# Mutations in a minibinder against a Sinosporangium polyketide cyclase/dehydrase and lipid transport protein

Target sequence (possibly one domain of the protein): MDSASQGAADLLTGLGQAAVRFGNVGRAVHQAHQPFVRWEPFSRLSRSGVATGMVFVLPDGREVCFEVGVAMDGQGFRVRGEVSDEGERLVELPVSDTANVRECLVVLRAYVGEVTGPARRILDERMAALHEPD

Starting binder, 67 residues: SPRRYRVDYDPPDDELEIEVTGAEPVRDFYRALLEFPAENGADADEDSDTVDIIARVAREYIFENFQ

Computed backbone of the complex, before any changes:
């Protein structure tokens, strides 16, 4: 049987879907703020976990990142989500420990939605501040 | 700067970290991992082995495409 193989495929599919959703956000931000904001999606993978997210580079050179990730240790899956500015976490969702891939994906999908709104708000606020010098 | 793959591999500890940047590279990365023909799940019995499968597939993918 391939329960763990199906789990791995499901997890990779869910992370790929998260990356697509983040790409949609990147395009929306680009349309709203072009040419002043550059963006790059990214994914990071190690033996202990995987993350996918987006880096936005603002006109003043600051980098705003948002990402979701799954850390895998022992028998569980730990889901996280955050928005950061130059490495400072501005938003940090509660870390969720889940027992299996199905639960992990439910949380992961929710966290993708939960980081997107704050990330958009932060980017819009930063861009508004750059456009209105006092 | 080139935004494709950055791979950090520590042979003494056999640690591998991959970072992929860019819309197409990220999309291609996930597609490749899903399509990569590893003998997945032949050894697996529970979700606790999912981590090892993903790490093995990613390691094999990188070994075959960038080494």
């Amino acid at each position: 049987m391939d329960s763990a193989s199906q789990g791995a495929a499901d997890l990779l599919t869910g992370l790929g879907q998260a990356a697509v959703r983040f790409g949609n956000v990147g395009r929306a931000v680009h349309q709203a703020h072009q040419p002043f904001v550059r963006w790059e999606p990214f994914s990071r993978l190690s033996r202990s976990g995987v993350a996918t997210g987006m880096v936005f580079v603002l006109p003043d050179g600051r980098e705003v990142c948002f990402e979701v990730g799954v850390a895998m240790d022992g028998q569980g899956f730990r889901v996280r989500g955050e928005v950061s500015d130059e490495g400072e976490r501005l938003v940090e969702l509660p870390v969720s420990d889940t027992a299996n891939v199905r639960e992990c994906l439910v949380v992961l999908r929710a966290y993708v939605g939960e980081v997107t709104g704050p990330a958009r708000r932060i980017l819009d606020e930063r861009m508004a501040a750059l456009h209105e010098p006092d | 700067s080139p935004r494709r793959y950055r791979v950090d591999y520590d042979p003494p500890d056999d640690e591998l970290e991959i970072e992929v940047t860019g819309a197409e590279p990220v999309r291609d990365f996930y597609r490749a991992l899903l399509e990569f023909p590893a003998e997945n799940g032949a050894d697996a019995d529970e979700d606790s082995d999912t981590v090892d499968i993903i790490a093995r597939v990613a390691r094999e993918y990188i070994f075959e495409n960038f080494q």

The target site combined a helix carrying Ala8, Leu11 and Leu12 with a sheet carrying Pro41 to Ser46, Met72 and Phe77. The binder's second strand paired with that sheet through backbone hydrogen bonds, and its two helices covered the adjoining nonpolar surface. All structures and outcomes here were computed, and none was confirmed by experiment. Mutations were always in the binder, and each mutant was made from the running best, initially the starting design.

## Glu19Gly, Leu33Asn and Glu46Thr

Computed against the running best, this mutant was negative for binding. It had no reliable bound structure. Binder Glu19 had formed a salt bridge with target Arg44, and Leu33, in the first helix, had rested on target Leu12 and Leu45. Loop residue Glu46 had no lasting contact. Losing either the charge pair or the hydrophobic cover could explain the decline.

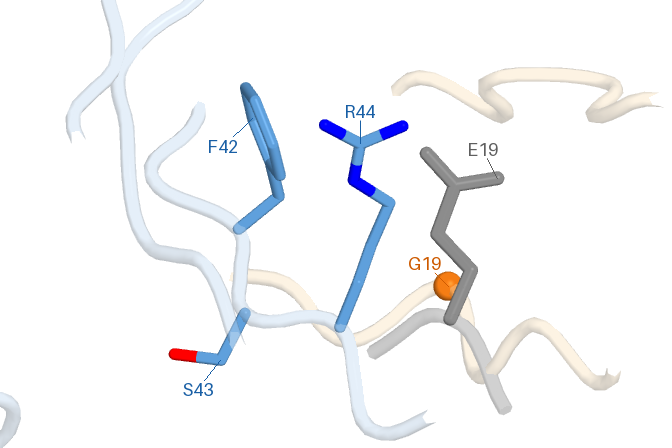
Glu19Gly, with the old side chain in gray, the new residue in orange and target Phe42, Ser43 and Arg44 in blue. Each close-up shows one of several predicted models, with close polar atoms joined by dashes; the text follows the consensus of the predictions, so the two can differ.

## Asp14Gln and Asp47Asn

Predicted binding went down with this pair, and the binder could not be placed with confidence. Both mutations removed a negative charge. Binder Asp14 had paired with target Arg47, whereas loop residue Asp47 had no regular partner, making the lost salt bridge the likelier cause.

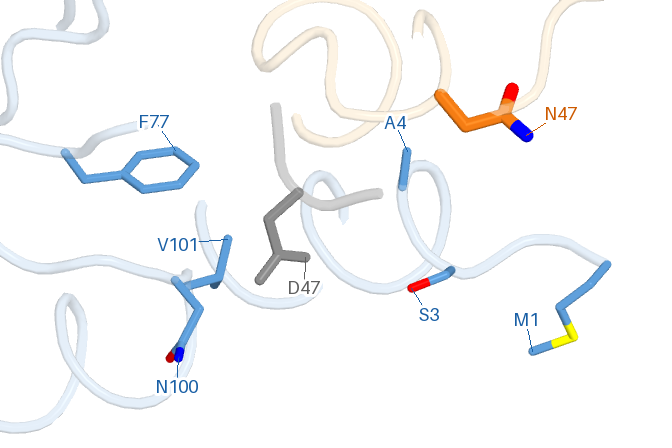
Asp47Asn, overlaid on the earlier pose, with target Ala4, Phe77 and Val101.

## Tyr30Ala, Asp47Phe and Ile53His

This variant was expected to bind more weakly than the running best, and its placement was uncertain. Binder Tyr30 had covered target Leu12, Leu15 and Gly16 and hydrogen-bonded to Ser43. In the second binder helix, Ile53 had met target Ala4, Ser5 and Ala8. Alanine probably left a gap, and polar histidine may have fitted poorly against those small residues.

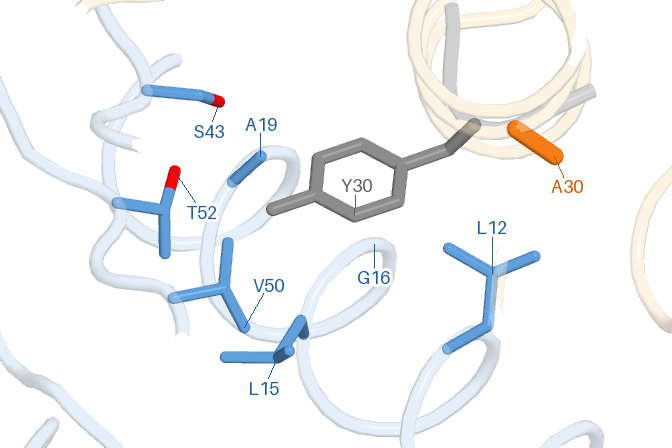
Tyr30Ala with target Leu12, Leu15, Gly16 and Ser43.

## Val26Ile, Leu33Pro and Ser48Asp

Per the model, these mutations probably impaired recognition of the target. No dependable complex emerged. Binder Val26 had sat against target Pro41 and Phe42, while loop residue Ser48 had no stable contact. Proline was the chief suspect, since it removed the Leu33 side chain and lacks the amide hydrogen that helices depend on.

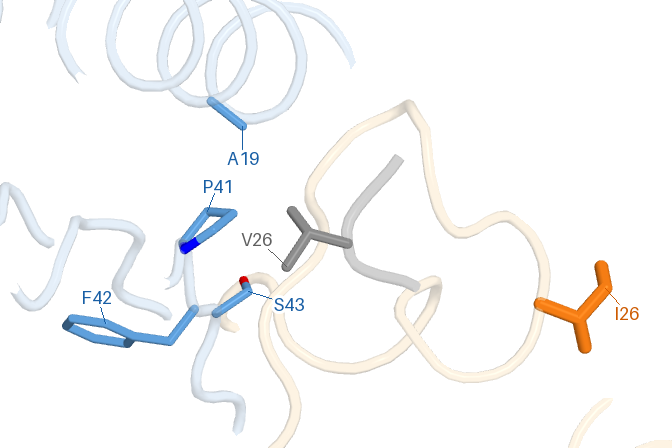
Val26Ile, overlaid on the earlier pose, with target Pro41 and Phe42.

## Arg3Tyr, Glu17Ile and Ala58Asp

The computed outcome was negative for binding, with no convincing bound arrangement. Binder Arg3 had lacked a steady partner, Glu17 had leaned on target Ser46, and Ala58 had faced target Leu45. Aspartate at position 58 would press a charge against that leucine, a plausible penalty because charged groups are costly to remove from water.

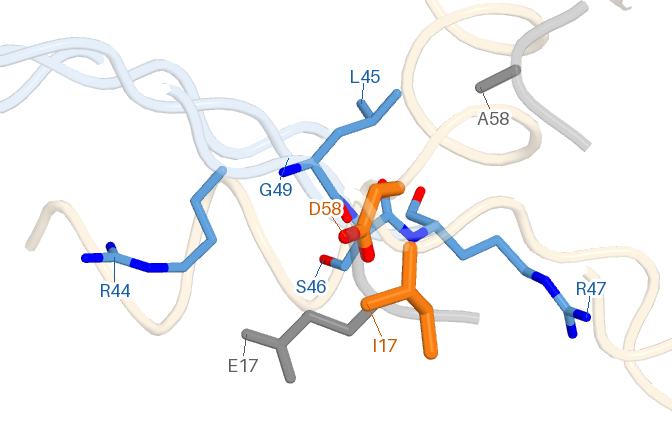
Glu17Ile and Ala58Asp, overlaid on the earlier pose, with target Leu45, Ser46 and Arg47.

## Tyr30Leu, Leu33Val and Val51Phe

With these mutations, modelled binding went down. The binder's first helix lost the Tyr30 ring and part of the reach of Leu33, both previously against target Leu12. Its second helix gained bulk where Val51 had met target Met72. No trustworthy structure resulted, and the three effects could not be separated.

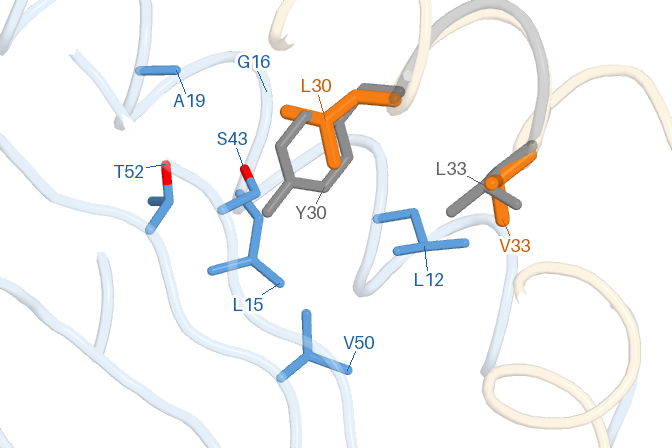
Tyr30Leu and Leu33Val with target Leu12, Leu15 and Ser43.

## Phe29Leu, Leu33Glu and Glu46Leu

This variant was predicted to show weaker binding than the running best, and it found no clear position on the target. Binder Phe29 and Leu33 had both covered target Leu45. Shrinking one and charging the other probably spoiled that nonpolar patch, while position 46 had no regular contact to lose.

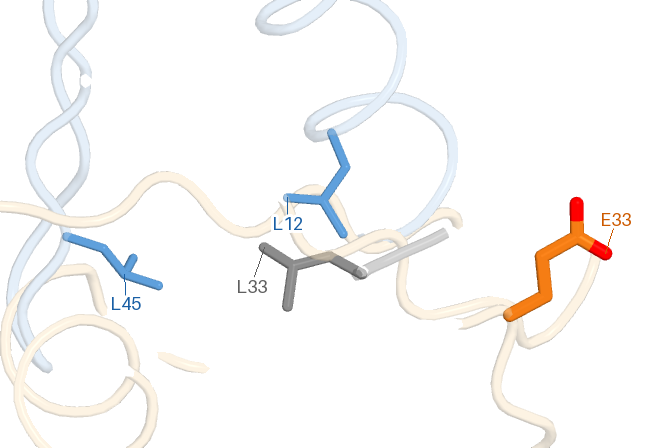
Leu33Glu, overlaid on the earlier pose, with target Leu12 and Leu45.

## Arg3Glu, Ala23Glu and Val51Phe

Per the model, this set probably enhanced recognition of the target by a large margin. Binder Val51 had reached only target Met72, but Phe51 filled a largely hydrophobic pocket lined by target Leu11, Ser48, Gly49, Val50, Val70, Ala71, Met72 and Phe77. Binder Ala23 had only grazed target Pro41, whereas Glu23 lay against target Gly23 and Trp39 and formed a salt bridge with Arg27. Binder Glu3 made no lasting contact.

Elsewhere, binder Ile54 gained contact with target Leu45, and binder Arg59 no longer sat near the like charge of target Arg47. Pocket filling and charge pairing may both have helped. All three mutations were carried forward in the new running best.

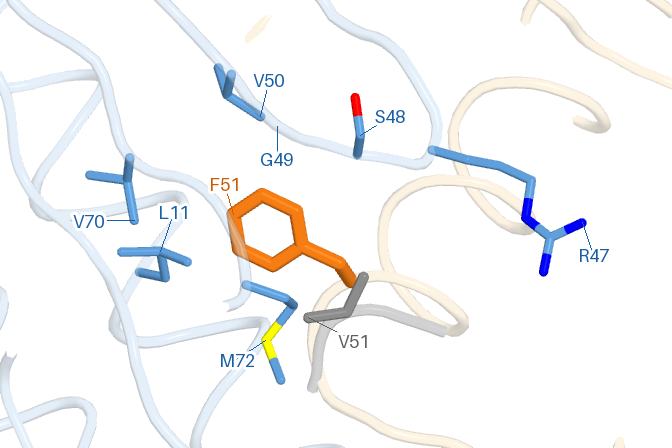
Val51Phe with target Leu11, Val50, Val70 and Met72.

## Asp13Asn, Thr50Val and Ala55Thr

Computed against the running best, this mutant was positive for binding. Binder Val50 kept threonine's contacts with target Ala8 and Phe77 and added Gly7, and trading a hydroxyl for a methyl plausibly suited that nonpolar spot. Binder Thr55 only brushed target Ser46 and Arg47, where alanine had rested on Arg47, and position 13 still had no steady partner. Binder Asp49 also gained a salt bridge to target Arg47. The three mutations were kept together.

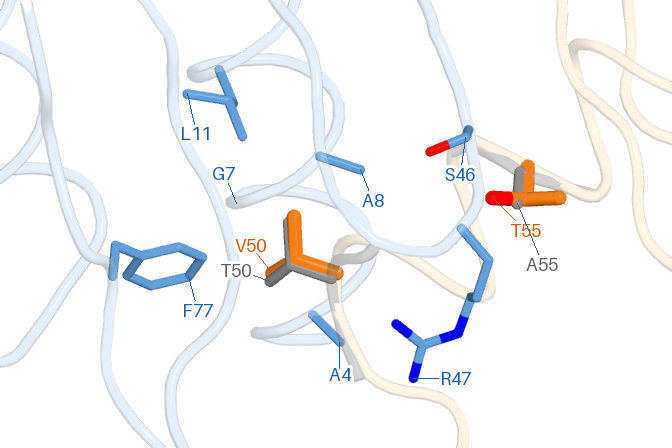
Thr50Val and Ala55Thr with target Gly7, Ala8, Arg47 and Phe77.

## Val26Thr, Asp52Asn and Ile54Phe

Predicted binding fell sharply with this set, leaving no reliable complex. Binder Ile54 had nestled among target Ala8, Leu11, Leu12 and Leu45, where a rigid ring may have been too large. Asp52Asn also removed a charge paired with target Arg47, and Val26Thr added a hydroxyl where valine had met target Phe42.

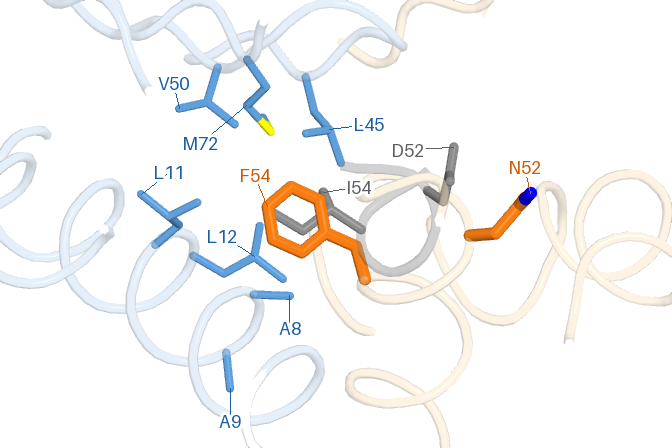
Ile54Phe and Asp52Asn with target Ala8, Leu11, Leu12 and Leu45.

## Val20Tyr, Leu33Met and Val50Ile

This variant was expected to bind far more weakly than the running best, and its bound position was unresolved. Binder Val20 had shared a backbone hydrogen bond with target Ser43, Leu33 had covered target Leu12, and binder Val50 had fitted against target Gly7, Ala8 and Phe77. Each replacement was longer or bulkier, so crowding was a possible cause.

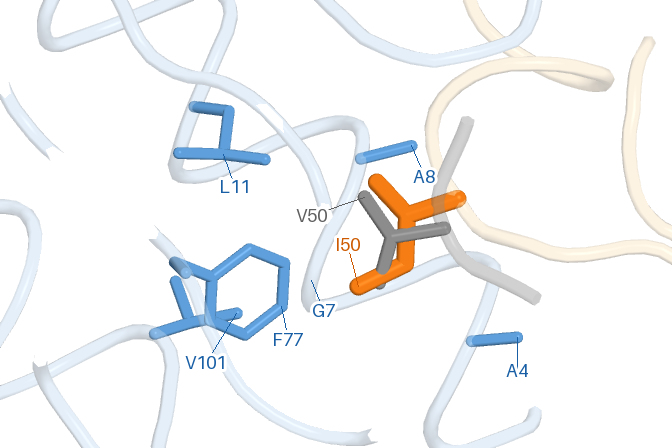
Val50Ile with target Gly7, Ala8, Leu11 and Phe77.

## Asn13Asp and Phe51Val

Per the model, these two reversions probably impaired recognition of the target. Binder Val51 retained only target Met72 from the pocket that phenylalanine had filled, while Asp13 made glancing contact with target Arg47. Since little changed at position 13, the result supported a role for the Phe51 ring without fully isolating it.

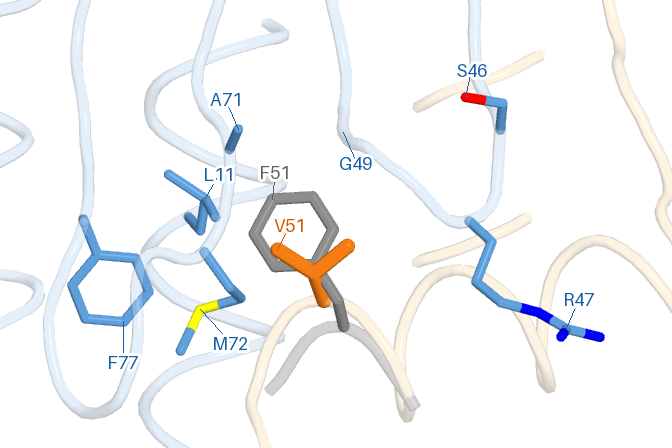
Phe51Val with target Leu11, Ala71, Met72 and Phe77.

## Glu17Met, Asp49Trp and Thr55Gln

The computed comparison came out negative for binding. Binder Asp49 had paired with target Arg47 and touched Met72, but tryptophan only skimmed target Ala4. The salt bridge from binder Asp52 to target Arg47 also disappeared. Binder Gln55 gained a hydrogen bond to the backbone of target Ser46, apparently too little to compensate, and position 17 remained peripheral.

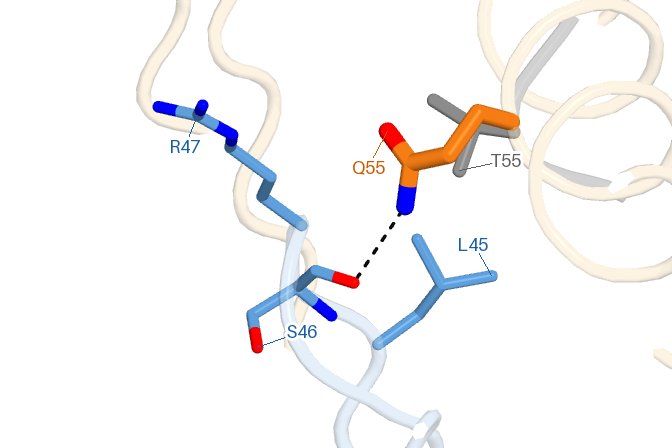
Thr55Gln with target Leu45, Ser46 and Arg47.

## Ile18Phe, Tyr30Leu and Asp49Asn

Modelled binding went down steeply with these mutations. Binder Tyr30 had spanned target Leu12, Leu15, Gly16, Ala19 and Ser43, whereas leucine reached only Gly16. Binder Asn49 stayed on target Met72 but lost the Arg47 salt bridge, and Phe18 preserved the backbone hydrogen bond to target Leu45. The missing ring at position 30 seemed the likeliest cause.

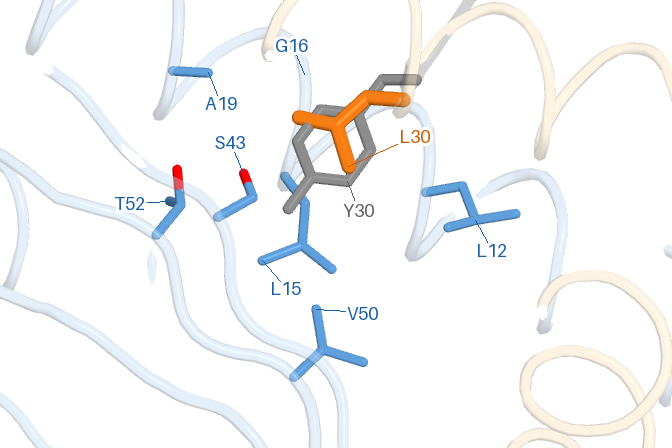
Tyr30Leu with target Leu12, Leu15, Gly16, Ala19 and Ser43.

## Ile18Gly, Glu19Gln and Gly22Tyr

Far weaker binding was predicted for this variant, which could not be positioned reliably. Binder Ile18 and Gly22 had made backbone hydrogen bonds to target Leu45 and Pro41, respectively. Glycine may have loosened the strand, and tyrosine may not have suited the loop's backbone shape. Glu19Gln also removed the charge facing target Arg44.

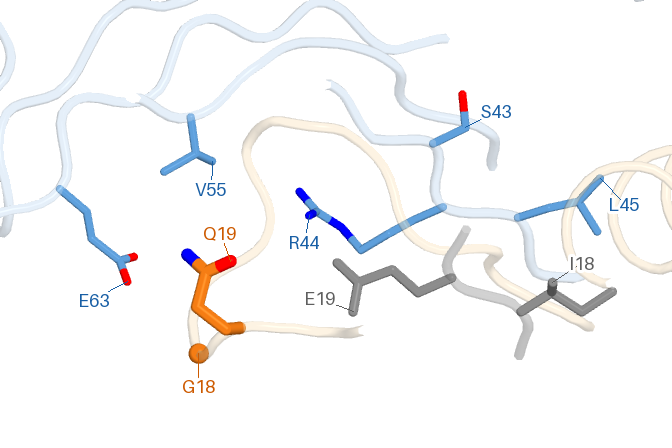
Glu19Gln and Ile18Gly, overlaid on the earlier pose, with target Ser43, Arg44 and Leu45.

## Leu16Pro, Ser48Ala and Phe51Leu

Per the model, this set probably impaired recognition severely. Binder Leu51 touched target Ala71 and Met72 but missed the rest of the pocket, suggesting that hydrophobicity without the ring's reach was insufficient. Binder positions 16 and 48 made only faint contacts before and after, although proline could have distorted the pairing strand.

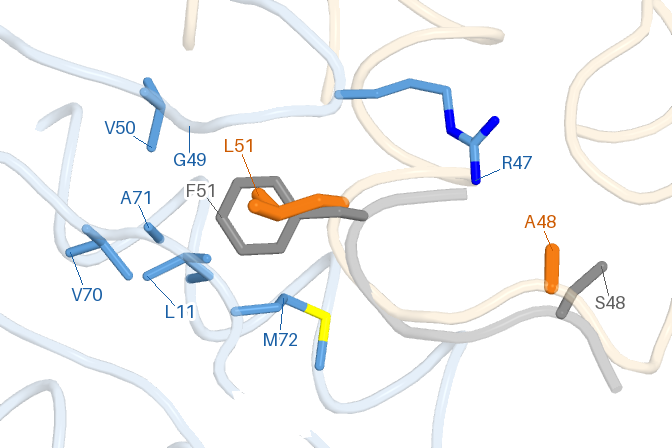
Phe51Leu and Ser48Ala with target Leu11, Val70, Ala71 and Met72.

## Glu24Arg, Tyr30Phe and Arg56Lys

Computed against the running best, this mutant was about flat for binding. Binder Phe30 lost tyrosine's hydrogen bond to target Ser43 and its contact with Leu12, but kept the remaining packing and reached target Val50. Binder positions 24 and 56 had no lasting contacts in either form. The hydroxyl therefore appeared dispensable. The running best was unchanged.

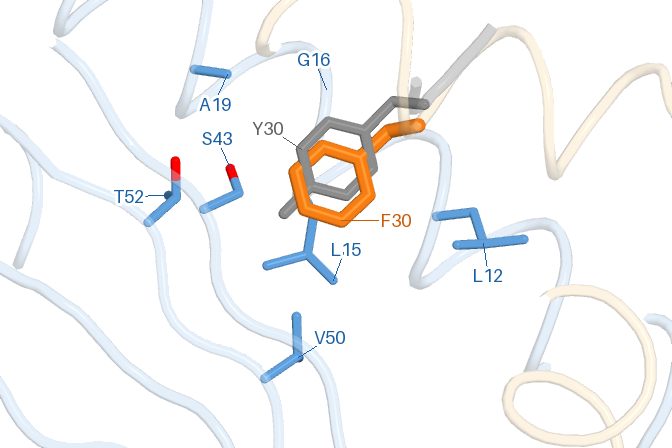
Tyr30Phe with target Leu15, Gly16, Ser43 and Val50.

## Tyr30Phe and Pro37Leu

Predicted binding went up with this pair. Binder Pro37 had made no steady contact, whereas leucine reached target Ala8 and Ala9, extending the first helix's hydrophobic face and perhaps steadying the helix. Binder Phe30 lay on target Leu12, Leu15, Gly16 and Ser43 without the hydrogen bond. The gain came although binder Asp49 lost its salt bridge to target Arg47. The previous flat result pointed toward Leu37, though it was never tried alone. Both mutations were carried forward.

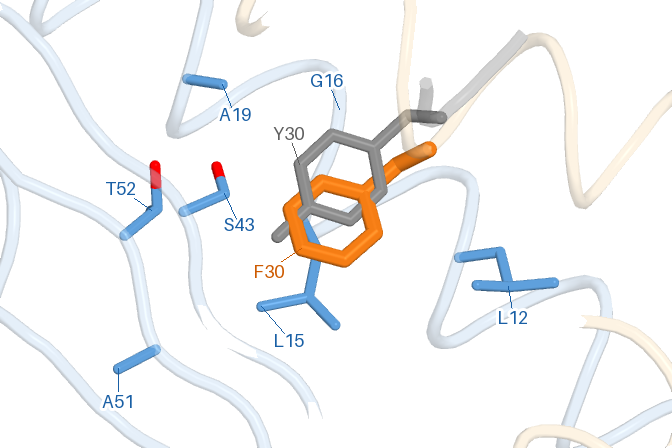
Tyr30Phe with target Leu12, Leu15, Gly16 and Ser43.

## Glu15Asp, Glu17Asp and Phe66Leu

This variant was expected to bind about on par with the running best. Binder Glu15 had formed a salt bridge with target Arg47, and Glu17 had rested on target Ser46. The shorter aspartates scarcely reached those partners, suggesting that these contacts contributed little. Binder position 66 had no regular contact before or after. The mutations were not kept.

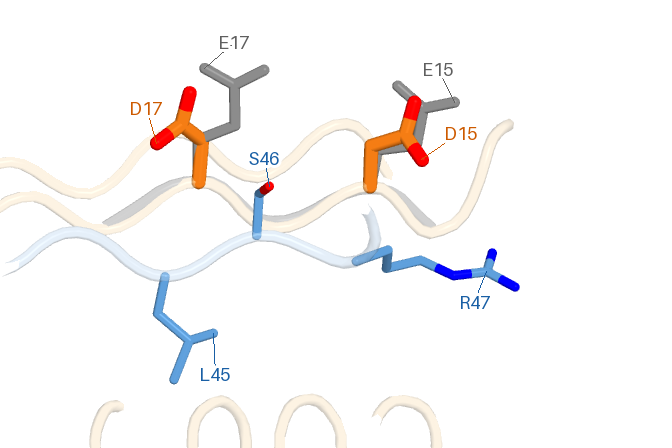
Glu17Asp and Glu15Asp with target Leu45, Ser46 and Arg47.

## The final design and what the target favored

Best design overall: SPERYRVDYDPPNDELEIEVTGEEPVRDFFRALLEFLAENGADADEDSDVFDIITRVAREYIFENFQ

It carried Arg3Glu, Asp13Asn, Ala23Glu, Tyr30Phe, Pro37Leu, Thr50Val, Val51Phe and Ala55Thr. Its predicted binding was far better than that of the starting design, and its interface was modelled with confidence.

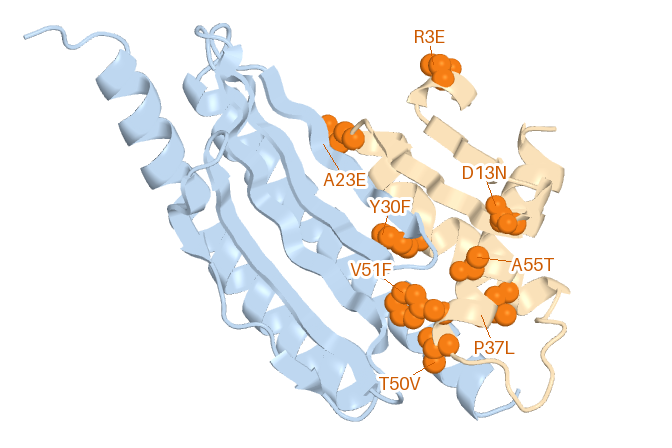
The final complex, with the target in pale blue, the binder in pale orange and side chains that differ from the start as orange spheres.

The predictions favored a binder that extended the target's sheet, with binder Ile18, Val20 and Gly22 bonded to the backbone of target Leu45, Ser43 and Pro41. Around the rim, the best designs placed glutamates at binder positions 19 and 23, opposite target Arg44 and Arg27. Individual salt bridges to target Arg47 appeared more expendable.

In the hydrophobic center, the predictions favored two rings on the binder: phenylalanine at 51, in the pocket by target Leu11, Val70 and Met72, and phenylalanine or tyrosine at 30, over target Leu15 and Gly16. Binder Leu33, Leu37, Val50, Ile53 and Ile54 supplied aliphatic packing along the target helix, while binder Phe29 and Ala58 covered target Leu45.

Disfavored mutants had smaller side chains at binder position 30 or 51, polar or charged ones at 33 or 58, extra bulk at 20, 22, 50 or 54, proline at 16 or 33, or glycine at 18. Every mutant combined several changes, so these preferences remained inferences from the predictions.